# Fitting a minibinder to an exposed hydrophobic patch

How does a small protein grip a greasy surface? It has to cover nonpolar side chains closely while finding partners for any polar groups it takes away from water. The site here, on a polyketide cyclase from Bacillales, posed that problem with a helical stretch rich in leucine and tryptophan, lying beside a loop with exposed backbone.

The target sequence: MSLYTYSFETNWKFESDINQVWGLIGGFKYGDWWSGVSSEPLYQGPRQDGIGNTYHYVFRTKLPYQLAFVAEIVRKEEPKYLEIRATGELEGRGVWTLSQEGSLTHVQYVWQVNANKKWMNLLAPILRPAFVWNHDQVMEQGAKGIADALGVKRIT

The starting binder, 77 residues long: MTLQELARKLLDEFADALTPEQLARFYKAIDTTTDDKQYVKYAFILAGYVTGNENAEGYDIPDDMVDKVVKEFKASQ

In silico complex, binder last:
Amino acid sequence: MSLYTYSFETNWKFESDINQVWGLIGGFKYGDWWSGVSSEPLYQGPRQDGIGNTYHYVFRTKLPYQLAFVAEIVRKEEPKYLEIRATGELEGRGVWTLSQEGSLTHVQYVWQVNANKKWMNLLAPILRPAFVWNHDQVMEQGAKGIADALGVKRIT
Amino acid sequence: MTLQELARKLLDEFADALTPEQLARFYKAIDTTTDDKQYVKYAFILAGYVTGNENAEGYDIPDDMVDKVVKEFKASQ
Repeated sequence: MSLYTYSFETNWKFESDINQVWGLIGGFKYGDWWSGVSSEPLYQGPRQDGIGNTYHYVFRTKLPYQLAFVAEIVRKEEPKYLEIRATGELEGRGVWTLSQEGSLTHVQYVWQVNANKKWMNLLAPILRPAFVWNHDQVMEQGAKGIADALGVKRIT
Repeated sequence: MTLQELARKLLDEFADALTPEQLARFYKAIDTTTDDKQYVKYAFILAGYVTGNENAEGYDIPDDMVDKVVKEFKASQ
């Protein structure tokens, strides 16, 4: 549980309306704008709010190993909050929080996961800094992808 | 534990994911190099094979990440 737990917090600011940013993050078509991250629908349930829907995530990294997991929507409050539960090679939760601060949209993403596979445990002495490095790269590409897709300025 | 010992341990544990030719090459490489950066790169390539990436050796593993990994590993000793 705590031995191989990773916790990341990322904060972005864009000169944009919150609903435009939400259109990308809450739309789950991440392959359209986010290099390095993709998702494909798996189960789409009957709820109109999408809670219970699942997506297959593939993390493509500059490192040779590959990661795949399933994300389930567990809470969604448009346009400000999206929470997923991850199962598979990474197990945990991801939380998007959006807010409008004047002309700026602030995006916070918290990603808290356990890496419990045998190969991850064996690599544990070197995996943590590599995981941190890779996460930072993916999140930088996400910020760039949003700014480019919306044609807006990224402040941070 | 040294990074060479770690790389050798990973190769032992992951042997079934490699061809006999690959296994022999990696054992020789680990035994003959004295470069901590190479041991880290070998470890990630082996993880690539274990997770099913047949092109794991074709990756240009970033040196800045490897430098950070070596530094943090040695600090933890």

All structures were computed, and each effect on binding was judged from a prediction model's rating of the interface, with nothing measured. Every candidate was made from the best design so far, and its replacements were kept only if it was superior.

## The target's helical stretch

The first candidate combined L6E, R25A and N53L. Binder Leu6 had touched target Pro125 and Ile126, Arg25 had no steady partner, and Asn53 had hydrogen-bonded to the backbone of target Pro64. Predicted binding was weaker. Glu6 kept the same neighbors, while Leu53 met Pro64 without the bond. Either the charge on a nonpolar surface or the lost bond could have been responsible.

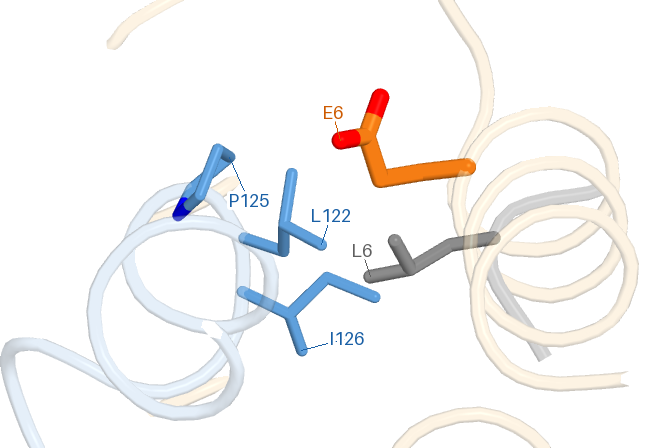
L6E beside target Leu122, Pro125 and Ile126, with the old side chain gray, the new one orange and target residues blue. Here and below, any dashes link polar atoms that lie close in one sampled model; the discussion ignores those that don't recur across predictions.

Next came L10Q, at a binder leucine resting against target Leu122 and Leu123. This replacement was predicted to be harmful. Gln10 hydrogen-bonded to the Leu122 backbone and touched target Leu123 and Ile126, but the bond apparently did not compensate for placing an amide among hydrophobic side chains.

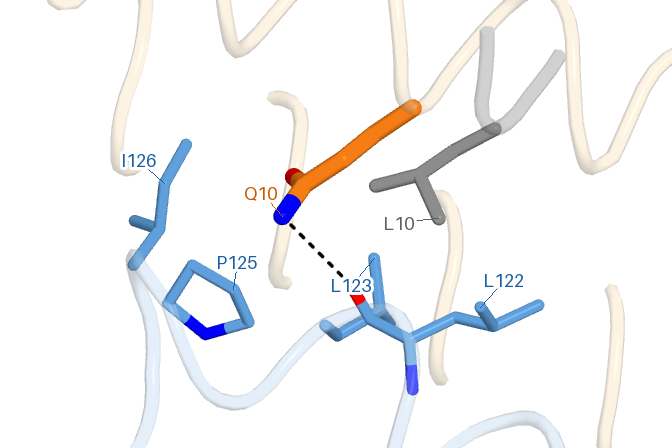
L10Q with target Leu122, Leu123, Pro125 and Ile126.

F44L changed a binder ring that had contacted target Tyr65, Leu123, Ile126 and Ala130. The candidate was superior by the score, and Leu44 was carried forward. It met target Pro64, Tyr65 and Leu127, while binder Leu3 reached target Ile126. A smaller side chain that was still hydrophobic probably let the surfaces settle together.

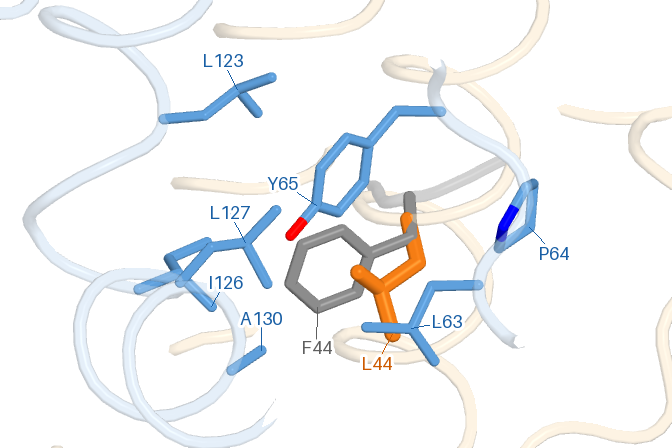
F44L among target Pro64, Tyr65, Leu123, Ile126, Leu127 and Ala130.

## Around target Trp119 and Leu122

Before T51D, binder Thr51 touched target Trp119 and hydrogen-bonded to the backbone of target Gln66. Predicted binding was essentially unchanged, so threonine stayed. Asp51 kept those contacts and added, on the target, a salt bridge to Lys117, a hydrogen bond to Trp119 and contact with Tyr65. Repulsion from nearby target Glu89 may have offset the gains.

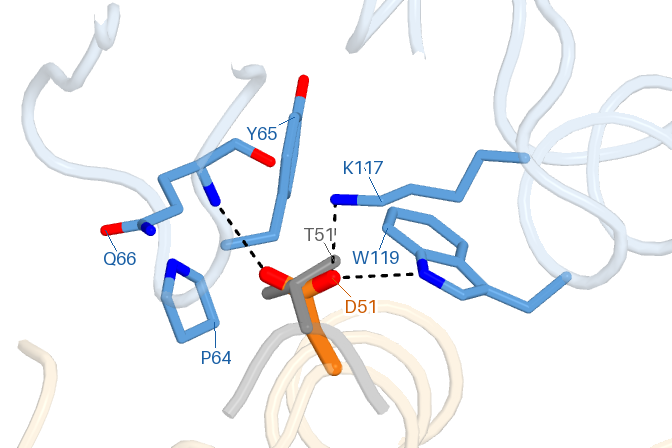
T51D near target Tyr65, Gln66, Lys117 and Trp119.

L6M, L10R and A43M came together. The old residues had touched target Ile126, the Leu122 and Leu123 pair, and Leu127, respectively. This was expected to be a stronger binder, and all three were kept. Met6 stayed on Ile126, Met43 reached Leu123 and Ile126, and Arg10 lay along both leucines while bonding to the Leu122 backbone. Long, flexible chains may have suited this surface, though none could be credited individually.

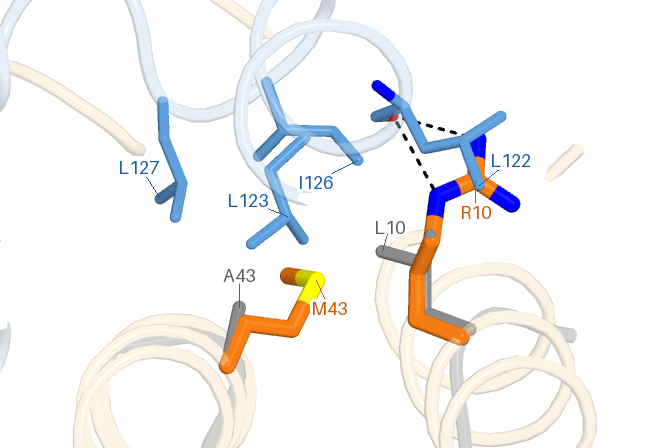
L10R and A43M against target Leu122, Leu123, Ile126 and Leu127.

## The target's loop and its neighbors

Another candidate carried E13D, L44P and Y59E. Binder Glu13 had touched target Leu122; Leu44 had met target Pro64, Tyr65 and Leu127; and Tyr59 had covered target Lys62, Leu63 and Pro64. It was far inferior by the score. The binder could not be placed reliably, so there were no contacts to interpret. Proline may have disrupted the third helix, and glutamate would have supplied little of tyrosine's flat surface.

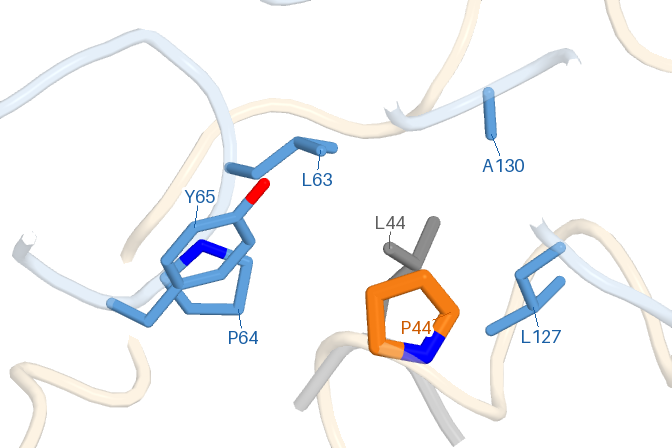
L44P with target Leu63, Pro64, Tyr65 and Leu127.

G48A added a methyl group where binder Gly48 had only grazed target Pro64 and Tyr65. Predicted binding weakened. Ala48 touched Pro64, but binder Leu44 lost Tyr65 and binder Thr51 lost its bond to target Gln66. Even a methyl seemed enough to crowd the loop.

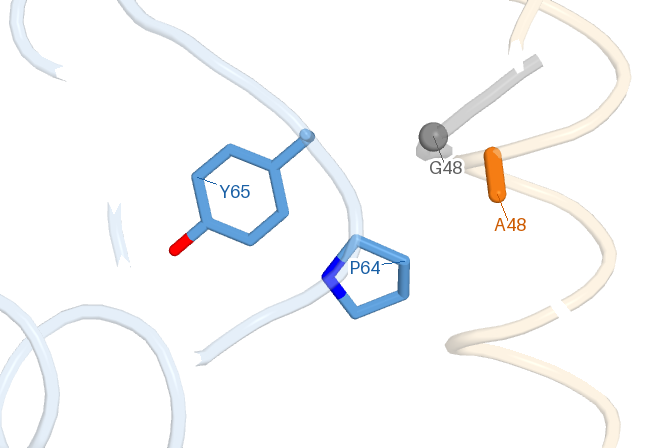
G48A facing target Pro64 and Tyr65.

A47G, N53L and M65V followed. Binder Ala47 had contacted target Tyr65 and Trp119, Asn53 had bonded to target Pro64, and Met65 had touched target Leu63, Ala130 and Trp133. Together they were predicted to be very harmful. Gly47 made only glancing contact, Leu53 lacked the bond, and Val65 fell short of Leu63. Thinner packing and lost hydrogen bonding plausibly added up.

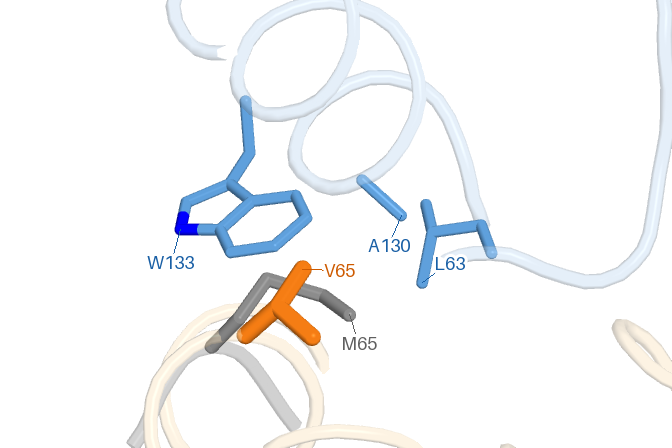
M65V beside target Leu63, Ala130 and Trp133.

Y59F, P62I and V69L altered the binder's ring over the target loop, its proline against target Trp133, and its valine against target Ile126, Pro129 and Ala130. A much weaker binder was expected. Phe59 retained the loop contacts, Ile62 had no steady partner, and Leu69 exchanged Ile126 for target Leu127. Losing proline may have loosened the binder's own loop, but the contacts hardly explained so large a drop.

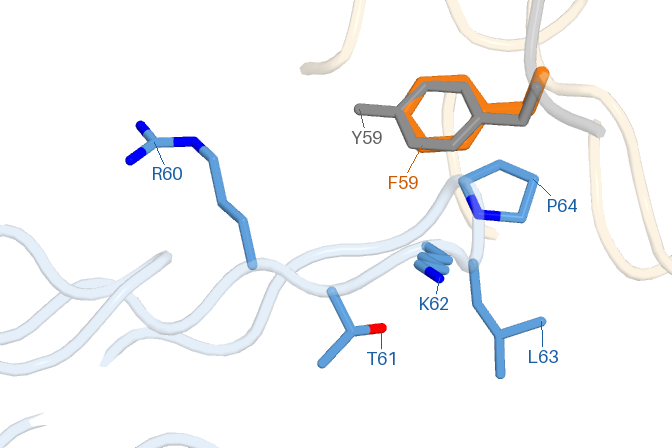
Y59F over target Lys62, Leu63 and Pro64.

## Across the hydrophobic face

Then came F14S, L44H and E72R. Binder Phe14 had leaned on target Trp119 and Leu122, Leu44 had bridged the target's loop and Leu127, and Glu72 had touched target Pro129. Predicted binding was far weaker. Ser14 lost steady contact, His44 engaged only target Tyr65, adding a hydrogen bond, and Arg72 stayed on Pro129. The likely cost was lost hydrophobic cover.

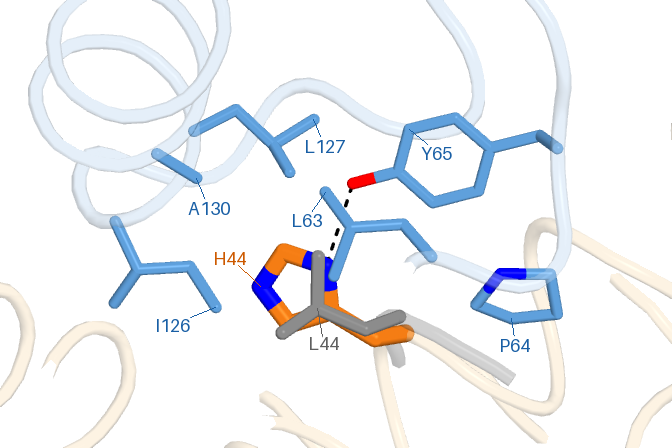
L44H among target Pro64, Tyr65, Ile126 and Leu127.

R10K, N53Y and E72H replaced the binder's partners for the backbones of target Leu122 and Pro64, along with its glutamate on target Pro129. By the score, this candidate was markedly inferior. Lys10 and His72 preserved their predecessors' contacts, while Tyr53 bonded to target Gln66 and the Tyr65 backbone instead of Pro64. Binder Leu44 and Ala47 both lost Tyr65, suggesting that the bulky ring had disturbed the fit.

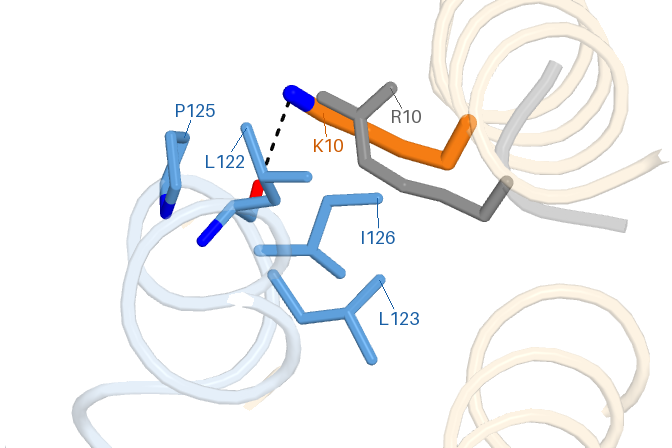
R10K alongside target Leu122, Leu123, Pro125 and Ile126.

In R10M, A47M and E72D, that same arginine and glutamate changed, as did the binder alanine against target Tyr65 and Trp119. The set was predicted to be strongly harmful. Met10 touched only target Leu123, Asp72 remained on target Pro129, and Met47 extended to target Leu123 and Phe131. Binder Leu44 lost target Leu127, so crowding may have compounded the missing backbone bond.

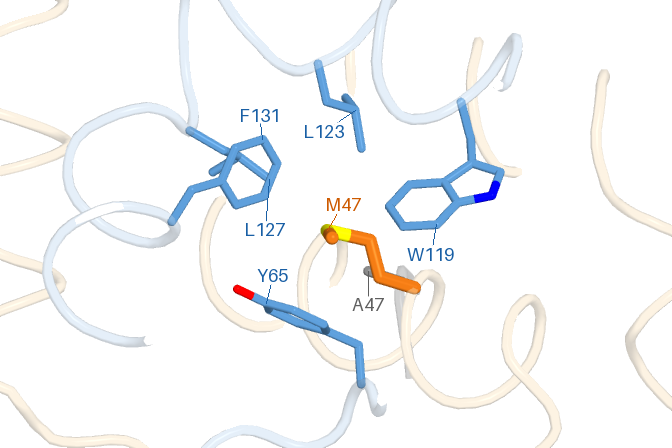
A47M with target Tyr65, Trp119, Leu123 and Phe131.

## From target Lys62 to Trp119

L3F, I45V and Y59W involved binder residues that had, respectively, brushed target Ile126, brushed target Pro64 and covered the target loop. Predicted binding came out weaker. Phe3 contacted Ile126, Val45 remained marginal, and Trp59 added a bond to the backbone of target Lys62. Binder Met43 and Val69 lost Ile126, so the larger rings may have displaced useful packing.

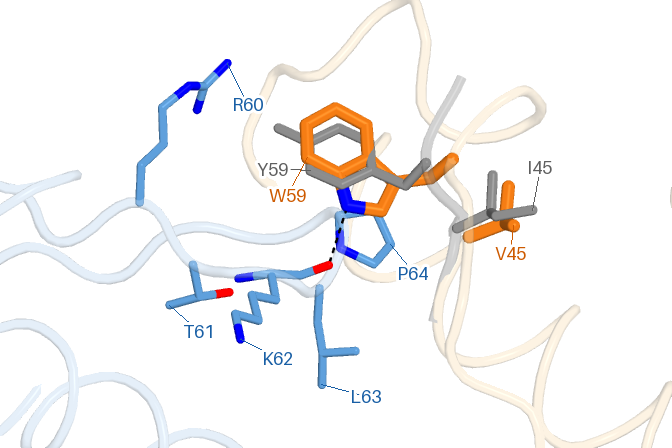
Y59W and I45V near target Lys62, Leu63 and Pro64.

V50Y, T51H and E72L came next. Binder Val50 and Thr51 had touched target Trp119, with Thr51 also bonding to target Gln66, and Glu72 had met target Pro129. The result was inferior by the score. Tyr50 and Leu72 kept their partners, while His51 kept the bond but left Trp119, which may have been the cost.

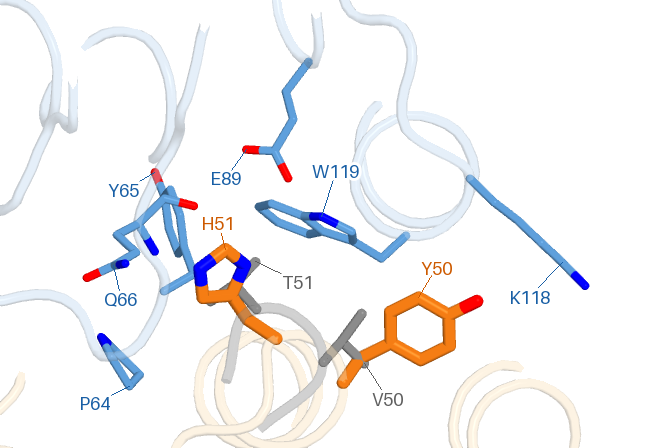
T51H and V50Y around target Gln66, Glu89 and Trp119.

T51D returned alongside M65V and V69T. Binder Thr51 still engaged target Gln66 and Trp119; Met65 touched target Leu63, Ala130 and Trp133; and Val69 touched target Ile126, Pro129 and Ala130. Predicted binding was stronger, making this the best design so far. Asp51 again bonded to target Lys117 and Trp119, Val65 released Leu63, Thr69 moved to target Leu127, and binder Asp64 gained a hydrogen bond to Trp133. Since T51D alone had been neutral in an earlier design, the gain probably depended on its company.

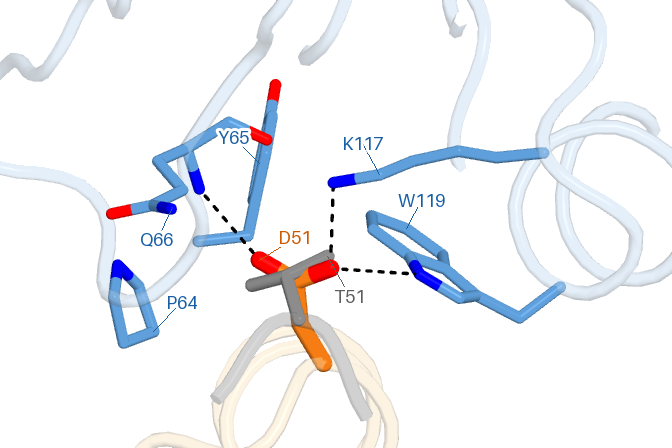
T51D with target Pro64, Tyr65, Gln66, Lys117 and Trp119.

G48I put a branched side chain where the binder's glycine had skimmed target Pro64 and Tyr65. It was expected to give a weaker binder. Ile48 met Pro64, while binder Leu44 lost target Leu63. As with alanine, there appeared to be little room.

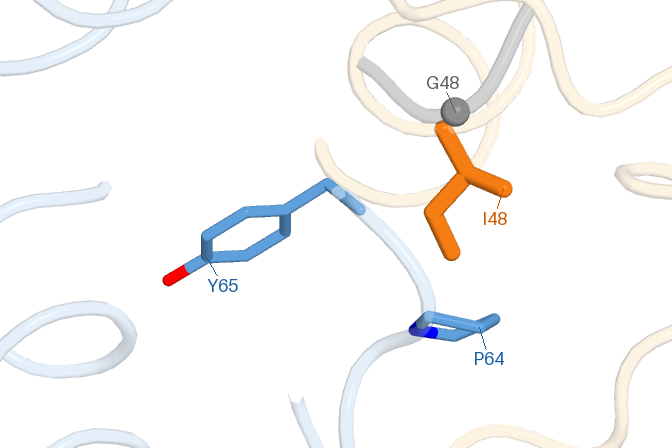
G48I opposite target Pro64 and Tyr65.

R10V, D51M and V65L changed the binder's arginine on target Leu122 and Leu123, its aspartate bonded to target Gln66, Lys117 and Trp119, and its valine on target Ala130 and Trp133. Predicted binding was much weaker. Val10 touched only Leu123, Met51 lay against Gln66 and Trp119 without bonding, and Leu65 added target Leu63. Extra nonpolar contact apparently could not replace the polar links.

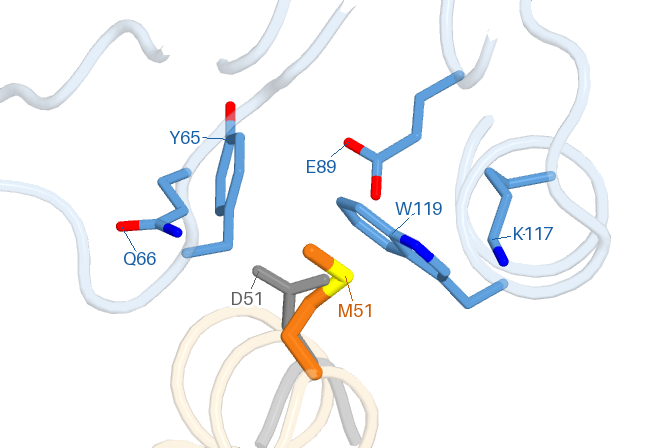
D51M amid target Gln66, Glu89, Lys117 and Trp119.

## The interface as a whole

The best design overall carried L6M, L10R, A43M, F44L, T51D, M65V and V69T. It was far superior to the start by the score, and its interface was predicted with confidence.

Its sequence: MTLQEMARKRLDEFADALTPEQLARFYKAIDTTTDDKQYVKYMLILAGYVDGNENAEGYDIPDDVVDKTVKEFKASQ

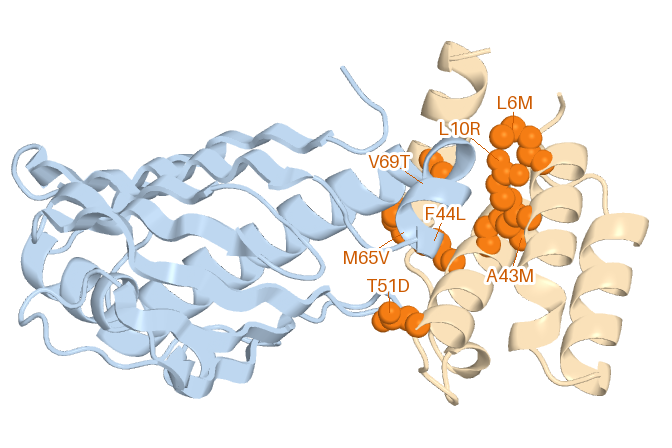
The final complex, with the target pale blue, the binder pale orange and side chains that differ from the start as orange spheres.

What did this target want? The predictions favored a fitted hydrophobic center, with binder Met6 and Met43 on target Ile126, leucine at 44 against target Leu127, and Phe14 over target Trp119. Beside the target loop, they favored glycine at binder position 48. With less certainty, because these changed only in groups, they also favored binder Ala47, Tyr59 and Pro62, and the compact Val65 and Thr69 in combination with Asp51.

Around that center, the predictions favored specific polar links: binder Arg10 and Asn53 to the target backbone, and Asp51 to target Gln66, Lys117 and Trp119. They disfavored glutamine at 10, added bulk at 48, and combinations that put proline in the third helix, removed hydrophobic cover or traded those polar links for grease. A new contact was a poor guide by itself, since what the neighboring residues gave up often seemed to matter more.